The starting design was a 66-residue helical minibinder that sat with its first helix against a largely helical patch of N-(5'-phosphoribosyl)anthranilate isomerase from Acidaminococcus. All structures here were modeled, so every effect on binding is a prediction rather than a measurement.

Target sequence: MTVIKICGLRRLEDAVILNREKVDAAGFVFYPPSRRFVRPELAGKIKKLLYPSIRTVGVFVKEDPERVVALHEAGIIDMAQLHGDESPDDLAFLRSLTDMPLIKAIRVRSRESLQNLDQYDCDYFLLDAFTKDYGGKGKRFDLSLLEGITMPKPFFLAGGLTAGNVAALMTSVHPYGVDVSSAVETDGIKDAKKIHAFIKAVRRKDEEDE

Starting binder sequence: QEDYSAVFIFRQAFVFAKAEGVAPIPVDEFLDLSDEEAIRRFREYEREDPSFSAAAERFDRLFLRR

The two are predicted to dock like this:
């Protein structure tokens, strides 16, 4: 069964919505410039409302590793996702401070982006295939960049996933999990019907592959 | 914990009632209550506040799969 991660929770109501759906993980963005930023205090309240089976993932960009660990020790996050330009040395240092599972996000711009990934001391990768580097405009991910990839760790596919495209992308790449944020929102608010449709598309594809 | 306690469900139902505009107290105040007080207050609101009771029933129907 493909792992489903919904990212960008920032309201108490988001926990109620996710609990109804059979999601595996919930993301909190702790990067203040993000429009999905959530304060740690509110993230803690949201986590207390989530079913314990739903793992919480803190998303960070070049954050102080002691602050990352503090959120885990406070029970706010179960895992950390490093979504900046963190080096292999940065991950090794964070690993020295904590046993929590680590996700290293790779912004995929070419097949060169997928080189030397074995240097990262992480448990998972996240391949972010849809970036804003082109003047804030999203660019469609070229699936050929991921054809025949061999990843040293399990990975999440992210960036521009929708209920309409996720099954085809899963066929092409065979990810460990999928990550979605904006495509399941209406006016920046998590939308229960869009979340349900996304999950249904993923689970239907899983059933086909059984 | 696979059995979700009554208070765990009541806190979600209260957040749902707040989103529908019928929460009888501020949501942060309710979430800060002890488990015992949250249960007592929730049952009191169900009994005495028809709008809150209707929202709690709608939450059960829409969000709890039994």

On the binder's first helix, Phe8 lay against target Leu49, Leu50 and Tyr51, and Val15 against target Leu12, Glu13 and Val16. Binder Gln12 hydrogen-bonded to target Asn19, while binder Lys18 and Asp28 formed salt bridges with target Glu13 and Lys45, respectively. The binder's second helix also covered target Leu12, and its fourth reached target Val16 and Arg20. Each candidate was built on and compared with the best design so far, called the baseline.

The first candidate combined Q1D and A19E. Binder Gln1, in the N-terminal loop, had no lasting target contact, whereas Ala19, on the first helix, rested against target Glu13. Computed binding went down, and the starting design remained the baseline. Asp1 made no contact, but Glu19 sat against target Glu13, so repulsion between the carboxylates was the likely cause.

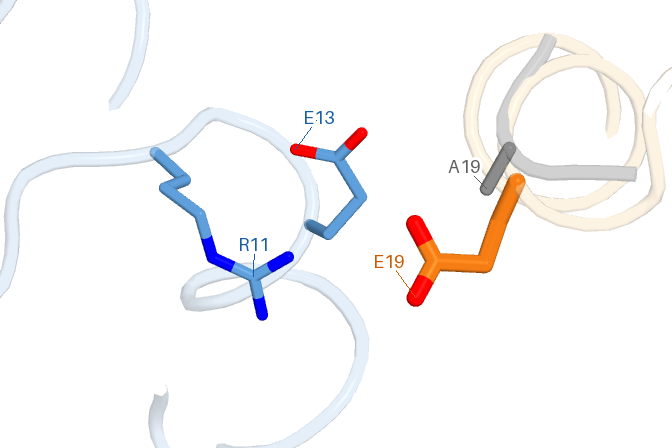
A19E is shown near target Arg11 and Glu13, with the old side chain in gray, the new one in orange and target residues in blue. The close-ups each come from a single predicted structure, whose polar contacts are dashed; the discussion ignores those that don't recur across predictions.

F63H replaced a phenylalanine on the binder's fourth helix that touched target Val16 and Arg20. This candidate was predicted to bind more tightly and became the baseline. His63 had no stable partner, and the pose shifted. Binder Phe8 traded target Leu49 for Pro52, binder Arg11 met target Lys48, and binder Gln12 lost target Val16 and Asn19. These contacts did not readily explain the gain.

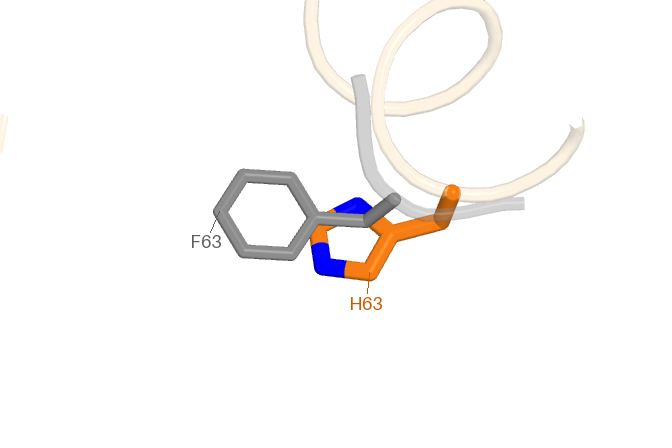
F63H is shown with the old binder laid onto the new pose.

R11E reversed the charge of binder Arg11, a first-helix residue lying against the similarly positive target Lys48. The substitution was predicted to be strongly deleterious and was dropped. The candidate could not be placed reliably on the target, leaving no contacts to explain why an apparently complementary charge fared so poorly.

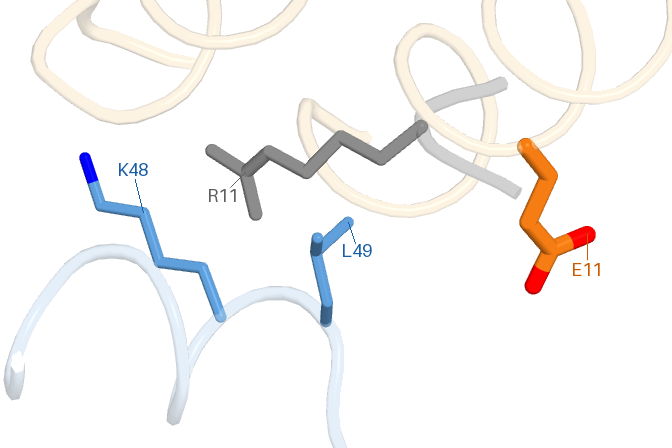
R11E is shown near target Lys48 and Leu49, with the variant laid onto the earlier design's pose.

S5A removed the hydroxyl from binder Ser5, a loop residue without a regular target partner. It was predicted to be neutral, and the baseline stood. Ala5 also stayed clear of the target. The pose shifted, restoring contacts such as binder Phe8 with target Leu49 while losing those with target Pro52, and these changes may have offset each other.

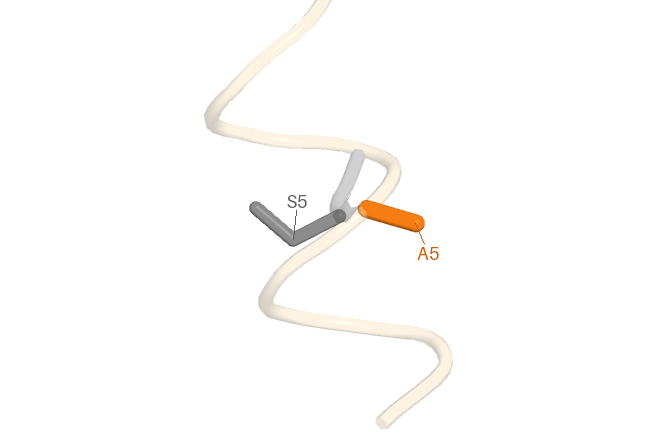
S5A is shown with the old binder superimposed on the new pose.

D3I and A19S were tried together. Neither binder Asp3, in the loop, nor Ala19 touched the target consistently in this baseline. Computed binding went up, and both substitutions were carried forward. Ile3 made no contact, and Ser19 only grazed target Glu13. In a shifted pose, binder Phe8, Gln12 and Val15 regained target Leu49, Asn19 and Leu12, respectively, and binder Arg11 left target Lys48. This seating may have helped, but S5A had produced similar changes without benefit, so the explanation was incomplete.

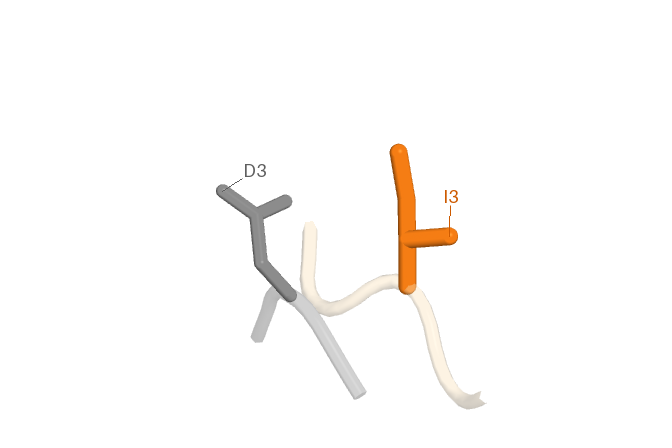
D3I is shown in the binder's N-terminal loop.

The next candidate paired F8V with L62R. Binder Phe8 spanned target Leu49, Leu50 and Tyr51, and Leu62, on the fourth helix, made a backbone hydrogen bond to target Arg20. The pair was predicted to bind much more weakly and was discarded. Val8 reached only target Tyr51, Arg62 merely brushed target Arg20, and binder Lys18 lost its salt bridge. Reduced hydrophobic coverage and a positive charge near Arg20 were both plausible causes, but could not be separated.

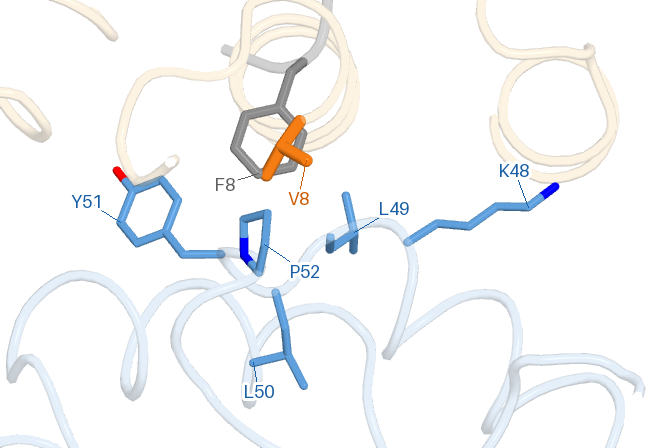
F8V is shown with target Lys48, Leu49, Leu50, Tyr51 and Pro52.

V15I added a carbon to binder Val15, which was nestled among target Leu12, Glu13 and Val16. Computed binding went down sharply, so valine stayed. Ile15 contacted target Leu49 instead, and the shifted binder lost its salt bridge to target Glu13, along with the contacts of Phe8 with target Leu49 and Val27 with target Leu12. The site apparently had little room for even a slightly larger side chain.

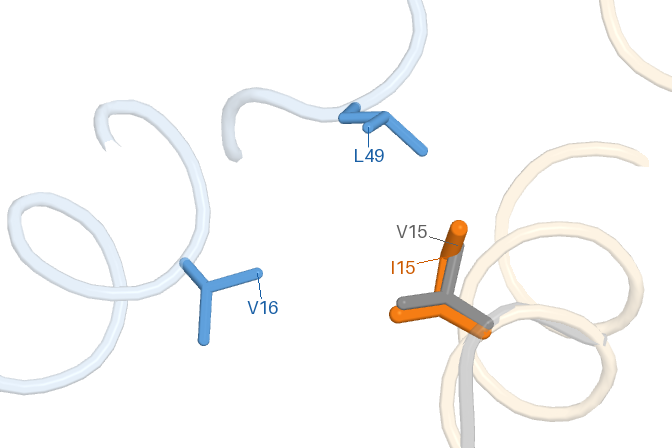
V15I is shown near target Val16 and Leu49, with the old binder laid onto the new pose.

V15Q placed a longer, polar side chain at the same binder position, where valine met target Leu12, Glu13 and Val16. It was predicted to be very harmful and was not kept. Gln15 retained only target Val16, the pose moved, and the hydrogen bonds to target Asn19 and Arg20 disappeared. Burying an amide can be costly, but the isoleucine result suggested that size and shape mattered here as well.

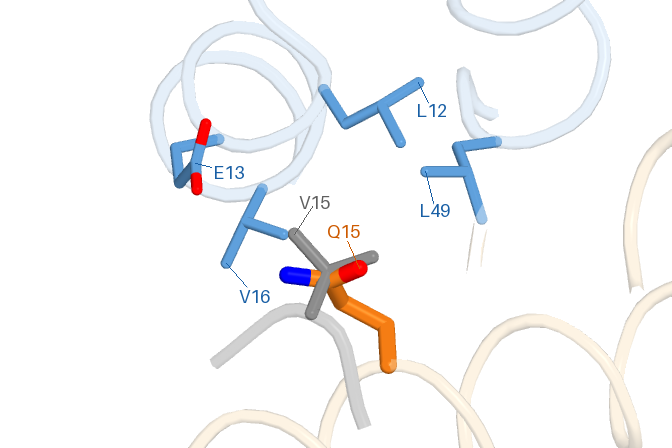
V15Q is shown among target Leu12, Glu13, Val16 and Leu49.

L64M exchanged binder Leu64, a fourth-helix residue with no persistent target contact, for a more flexible hydrophobic residue. The change was predicted to be harmless but offered no gain, and leucine remained. Met64 did not engage the target either, consistent with a position outside the interface.

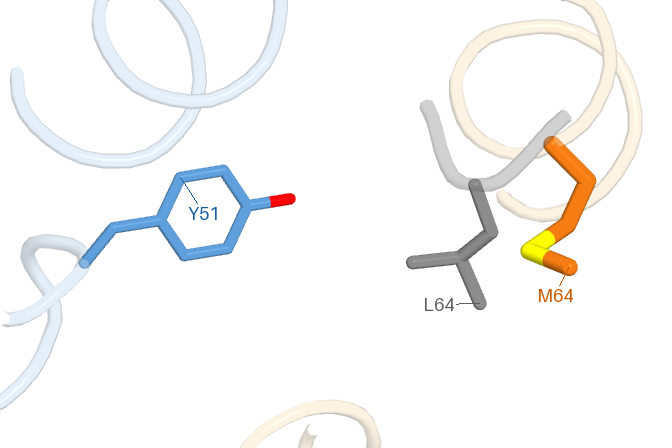
L64M is shown with target Tyr51.

F59M removed the aromatic ring of binder Phe59, which made only glancing contact with target Val16 from the fourth helix. The candidate was predicted to bind far more weakly and was set aside. Met59 had no stable contact, and although binder His63 gained a hydrogen bond to target Tyr51, binder Leu62 lost its bond to target Arg20. The ring may have helped position the fourth helix, a role its slight target contact would not reveal.

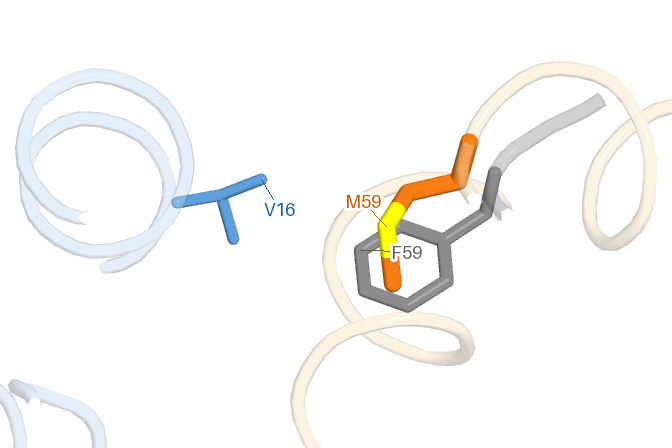
F59M is shown with target Val16.

I3V and Y4P altered the binder's N-terminal loop, where Ile3 had no target partner and Tyr4 leaned on target Tyr51 and Pro52. Computed binding was essentially unchanged, and neither substitution was adopted. Val3 stayed free, and Pro4 kept only the contact with target Tyr51. The tyrosine's reach to Pro52 therefore seemed to contribute little.

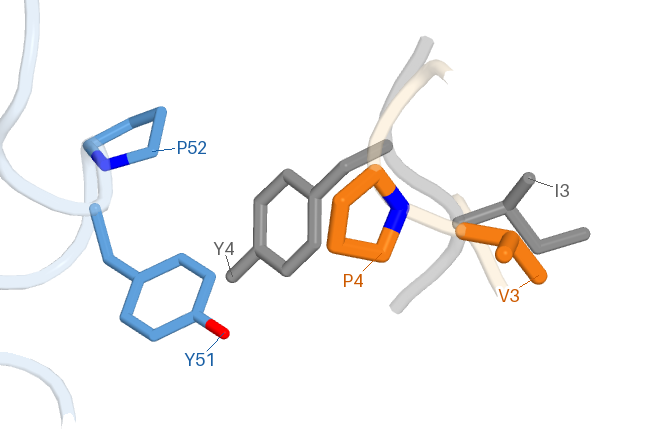
Y4P and I3V are shown with target Tyr51 and Pro52.

F8A and L62G trimmed both binder Phe8, which covered target Leu49, Leu50 and Tyr51, and binder Leu62, whose backbone bonded to target Arg20. Together they were predicted to be highly deleterious, and the baseline was retained. Ala8 no longer engaged the target, whereas Gly62 preserved the backbone bond. New contacts, including a hydrogen bond from binder Glu2 to target Ser53, did not compensate. Loss of the ring was the likelier cause, although glycine can also destabilize a helix.

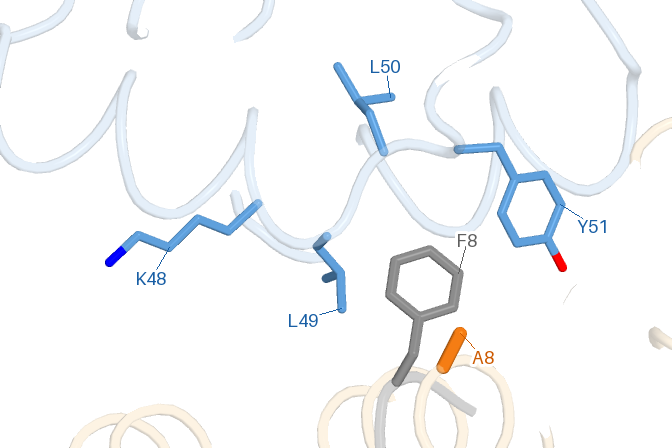
F8A is shown with target Lys48, Leu49, Leu50 and Tyr51.

F8W and L64W put tryptophans in place of binder Phe8, on target Leu49 through Tyr51, and binder Leu64, which lay off the interface. Computed binding went down steeply, and both were rejected. Trp8 hydrogen-bonded to the backbone of target Lys48 and kept Leu49 and Tyr51, but lost Leu50. Trp64 skimmed target Tyr51, and the backbone bond to target Arg20 was lost. Either bulky ring could have disturbed the fit.

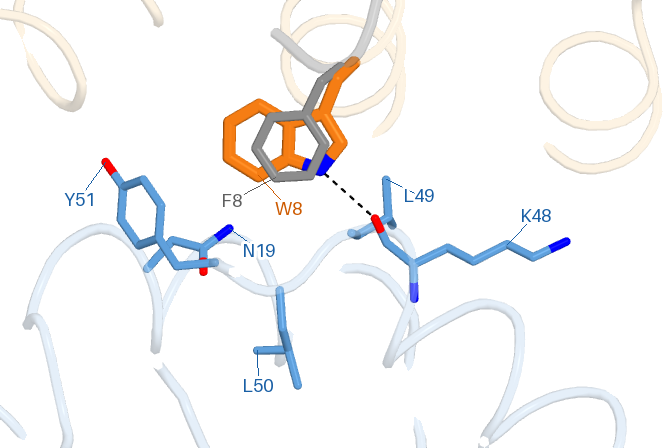
F8W is shown with target Asn19, Lys48, Leu49, Leu50 and Tyr51.

Another candidate carried Q12I and S53G. Binder Gln12 hydrogen-bonded to target Asn19, while binder Ser53, on the fourth helix, had no lasting target contact. The combination was predicted to be beneficial and became the baseline. Ile12 gave up the hydrogen bond and settled against target Leu49, binder Phe16 gained contact with target Val16, and Gly53 stayed off the interface. A more continuous hydrophobic face on the first helix probably suited these nonpolar target residues, though neither substitution was tested alone.

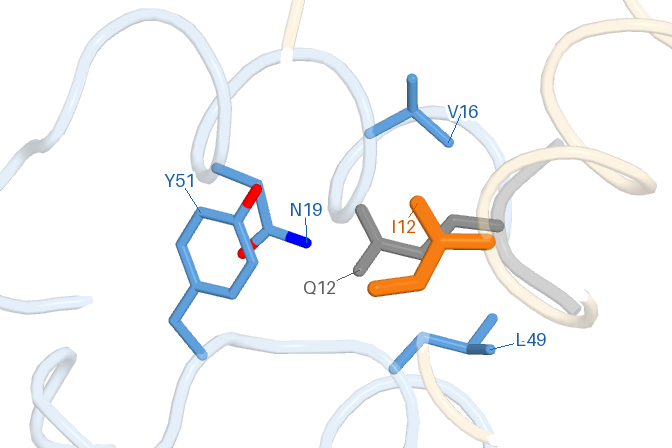
Q12I is shown with target Val16, Asn19, Leu49 and Tyr51.

I39V and L62E followed. Binder Ile39, on the third helix, had no target partner, while Leu62 both rested against target Arg20 and bonded to it through the backbone. The pair was predicted to be helpful, and both entered the baseline. Val39 made no contact, and Glu62 kept only the backbone bond. A negative charge near target Arg20 may have been favorable, which would fit the earlier candidate containing L62R. However, no salt bridge appeared, and a contribution from I39V could not be excluded.

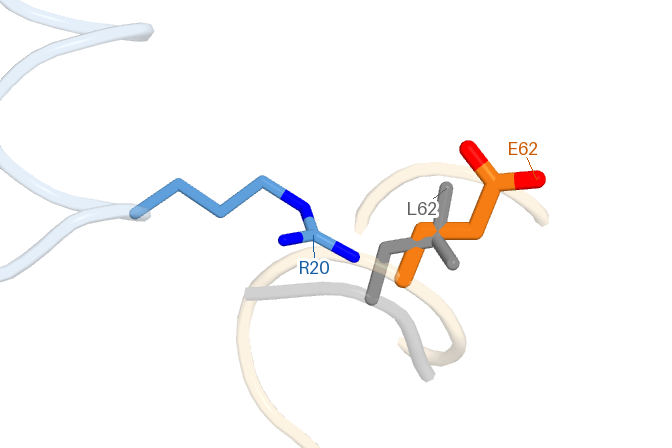
L62E is shown with target Arg20.

F8N and V27E introduced polar side chains at binder Phe8, against target Leu49, Leu50 and Tyr51, and at binder Val27, which met target Leu12 from the second helix. This candidate was predicted to bind much more weakly and was not retained. Asn8 exchanged the ring's contacts for a hydrogen bond to the backbone of target Lys48, Glu27 still touched target Leu12, and binder Ile12 reached target Tyr51. Both new side chains were probably poor matches for these hydrophobic surfaces.

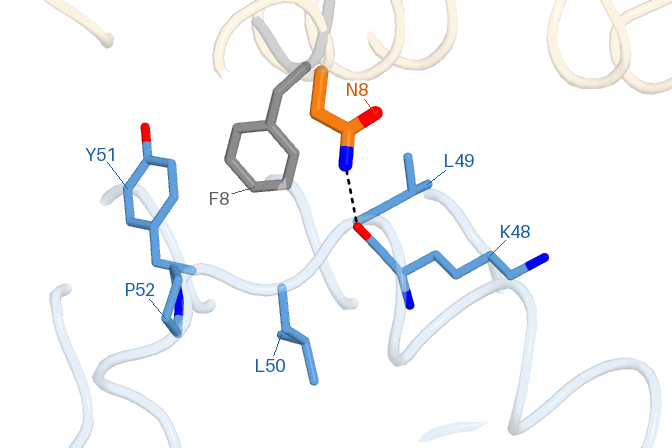
F8N is shown with target Lys48, Leu49, Leu50, Tyr51 and Pro52.

The best design overall carried D3I, Q12I, A19S, I39V, S53G, L62E and F63H. It was predicted to bind far more tightly than the starting design, and its interface was modeled with confidence.

Final binder sequence: QEIYSAVFIFRIAFVFAKSEGVAPIPVDEFLDLSDEEAVRRFREYEREDPSFGAAAERFDREHLRR

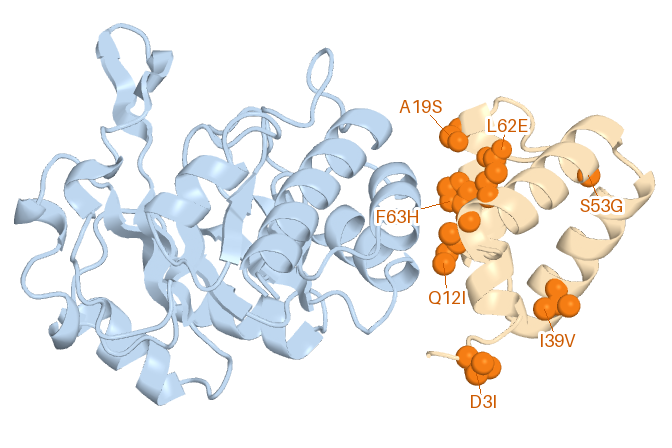
The whole final complex is shown with the target in pale blue, the binder in pale orange and the side chains that differ from the start as orange spheres.

For this target, the predictions favored a closely fitted hydrophobic face on the binder's first helix. It comprised phenylalanine at position 8 against target Leu49, Leu50 and Tyr51, isoleucine at 12 against Val16 and Leu49, a compact valine at 15 against Leu12, Glu13 and Val16, and phenylalanine at 16 against Val16. Around it, the best design kept nonpolar Val27 on target Leu12, and Lys18 and Asp28 paired with target Glu13 and Lys45. Its fourth helix met target Arg20 through His63 and the backbone of Glu62, possibly supported by Phe59. Binder positions 3 to 5 were comparatively tolerant.

The predictions argued against enlarging binder Val15, making Arg11 acidic or exchanging Phe59 for methionine. Every candidate that replaced Phe8, whether with a smaller, larger or polar residue, also lost much computed binding, although each carried a second substitution. With the same caution about paired changes, they disfavored an acid at binder position 19 beside target Glu13, an acid at 27 against target Leu12, and a positive charge at 62 near target Arg20.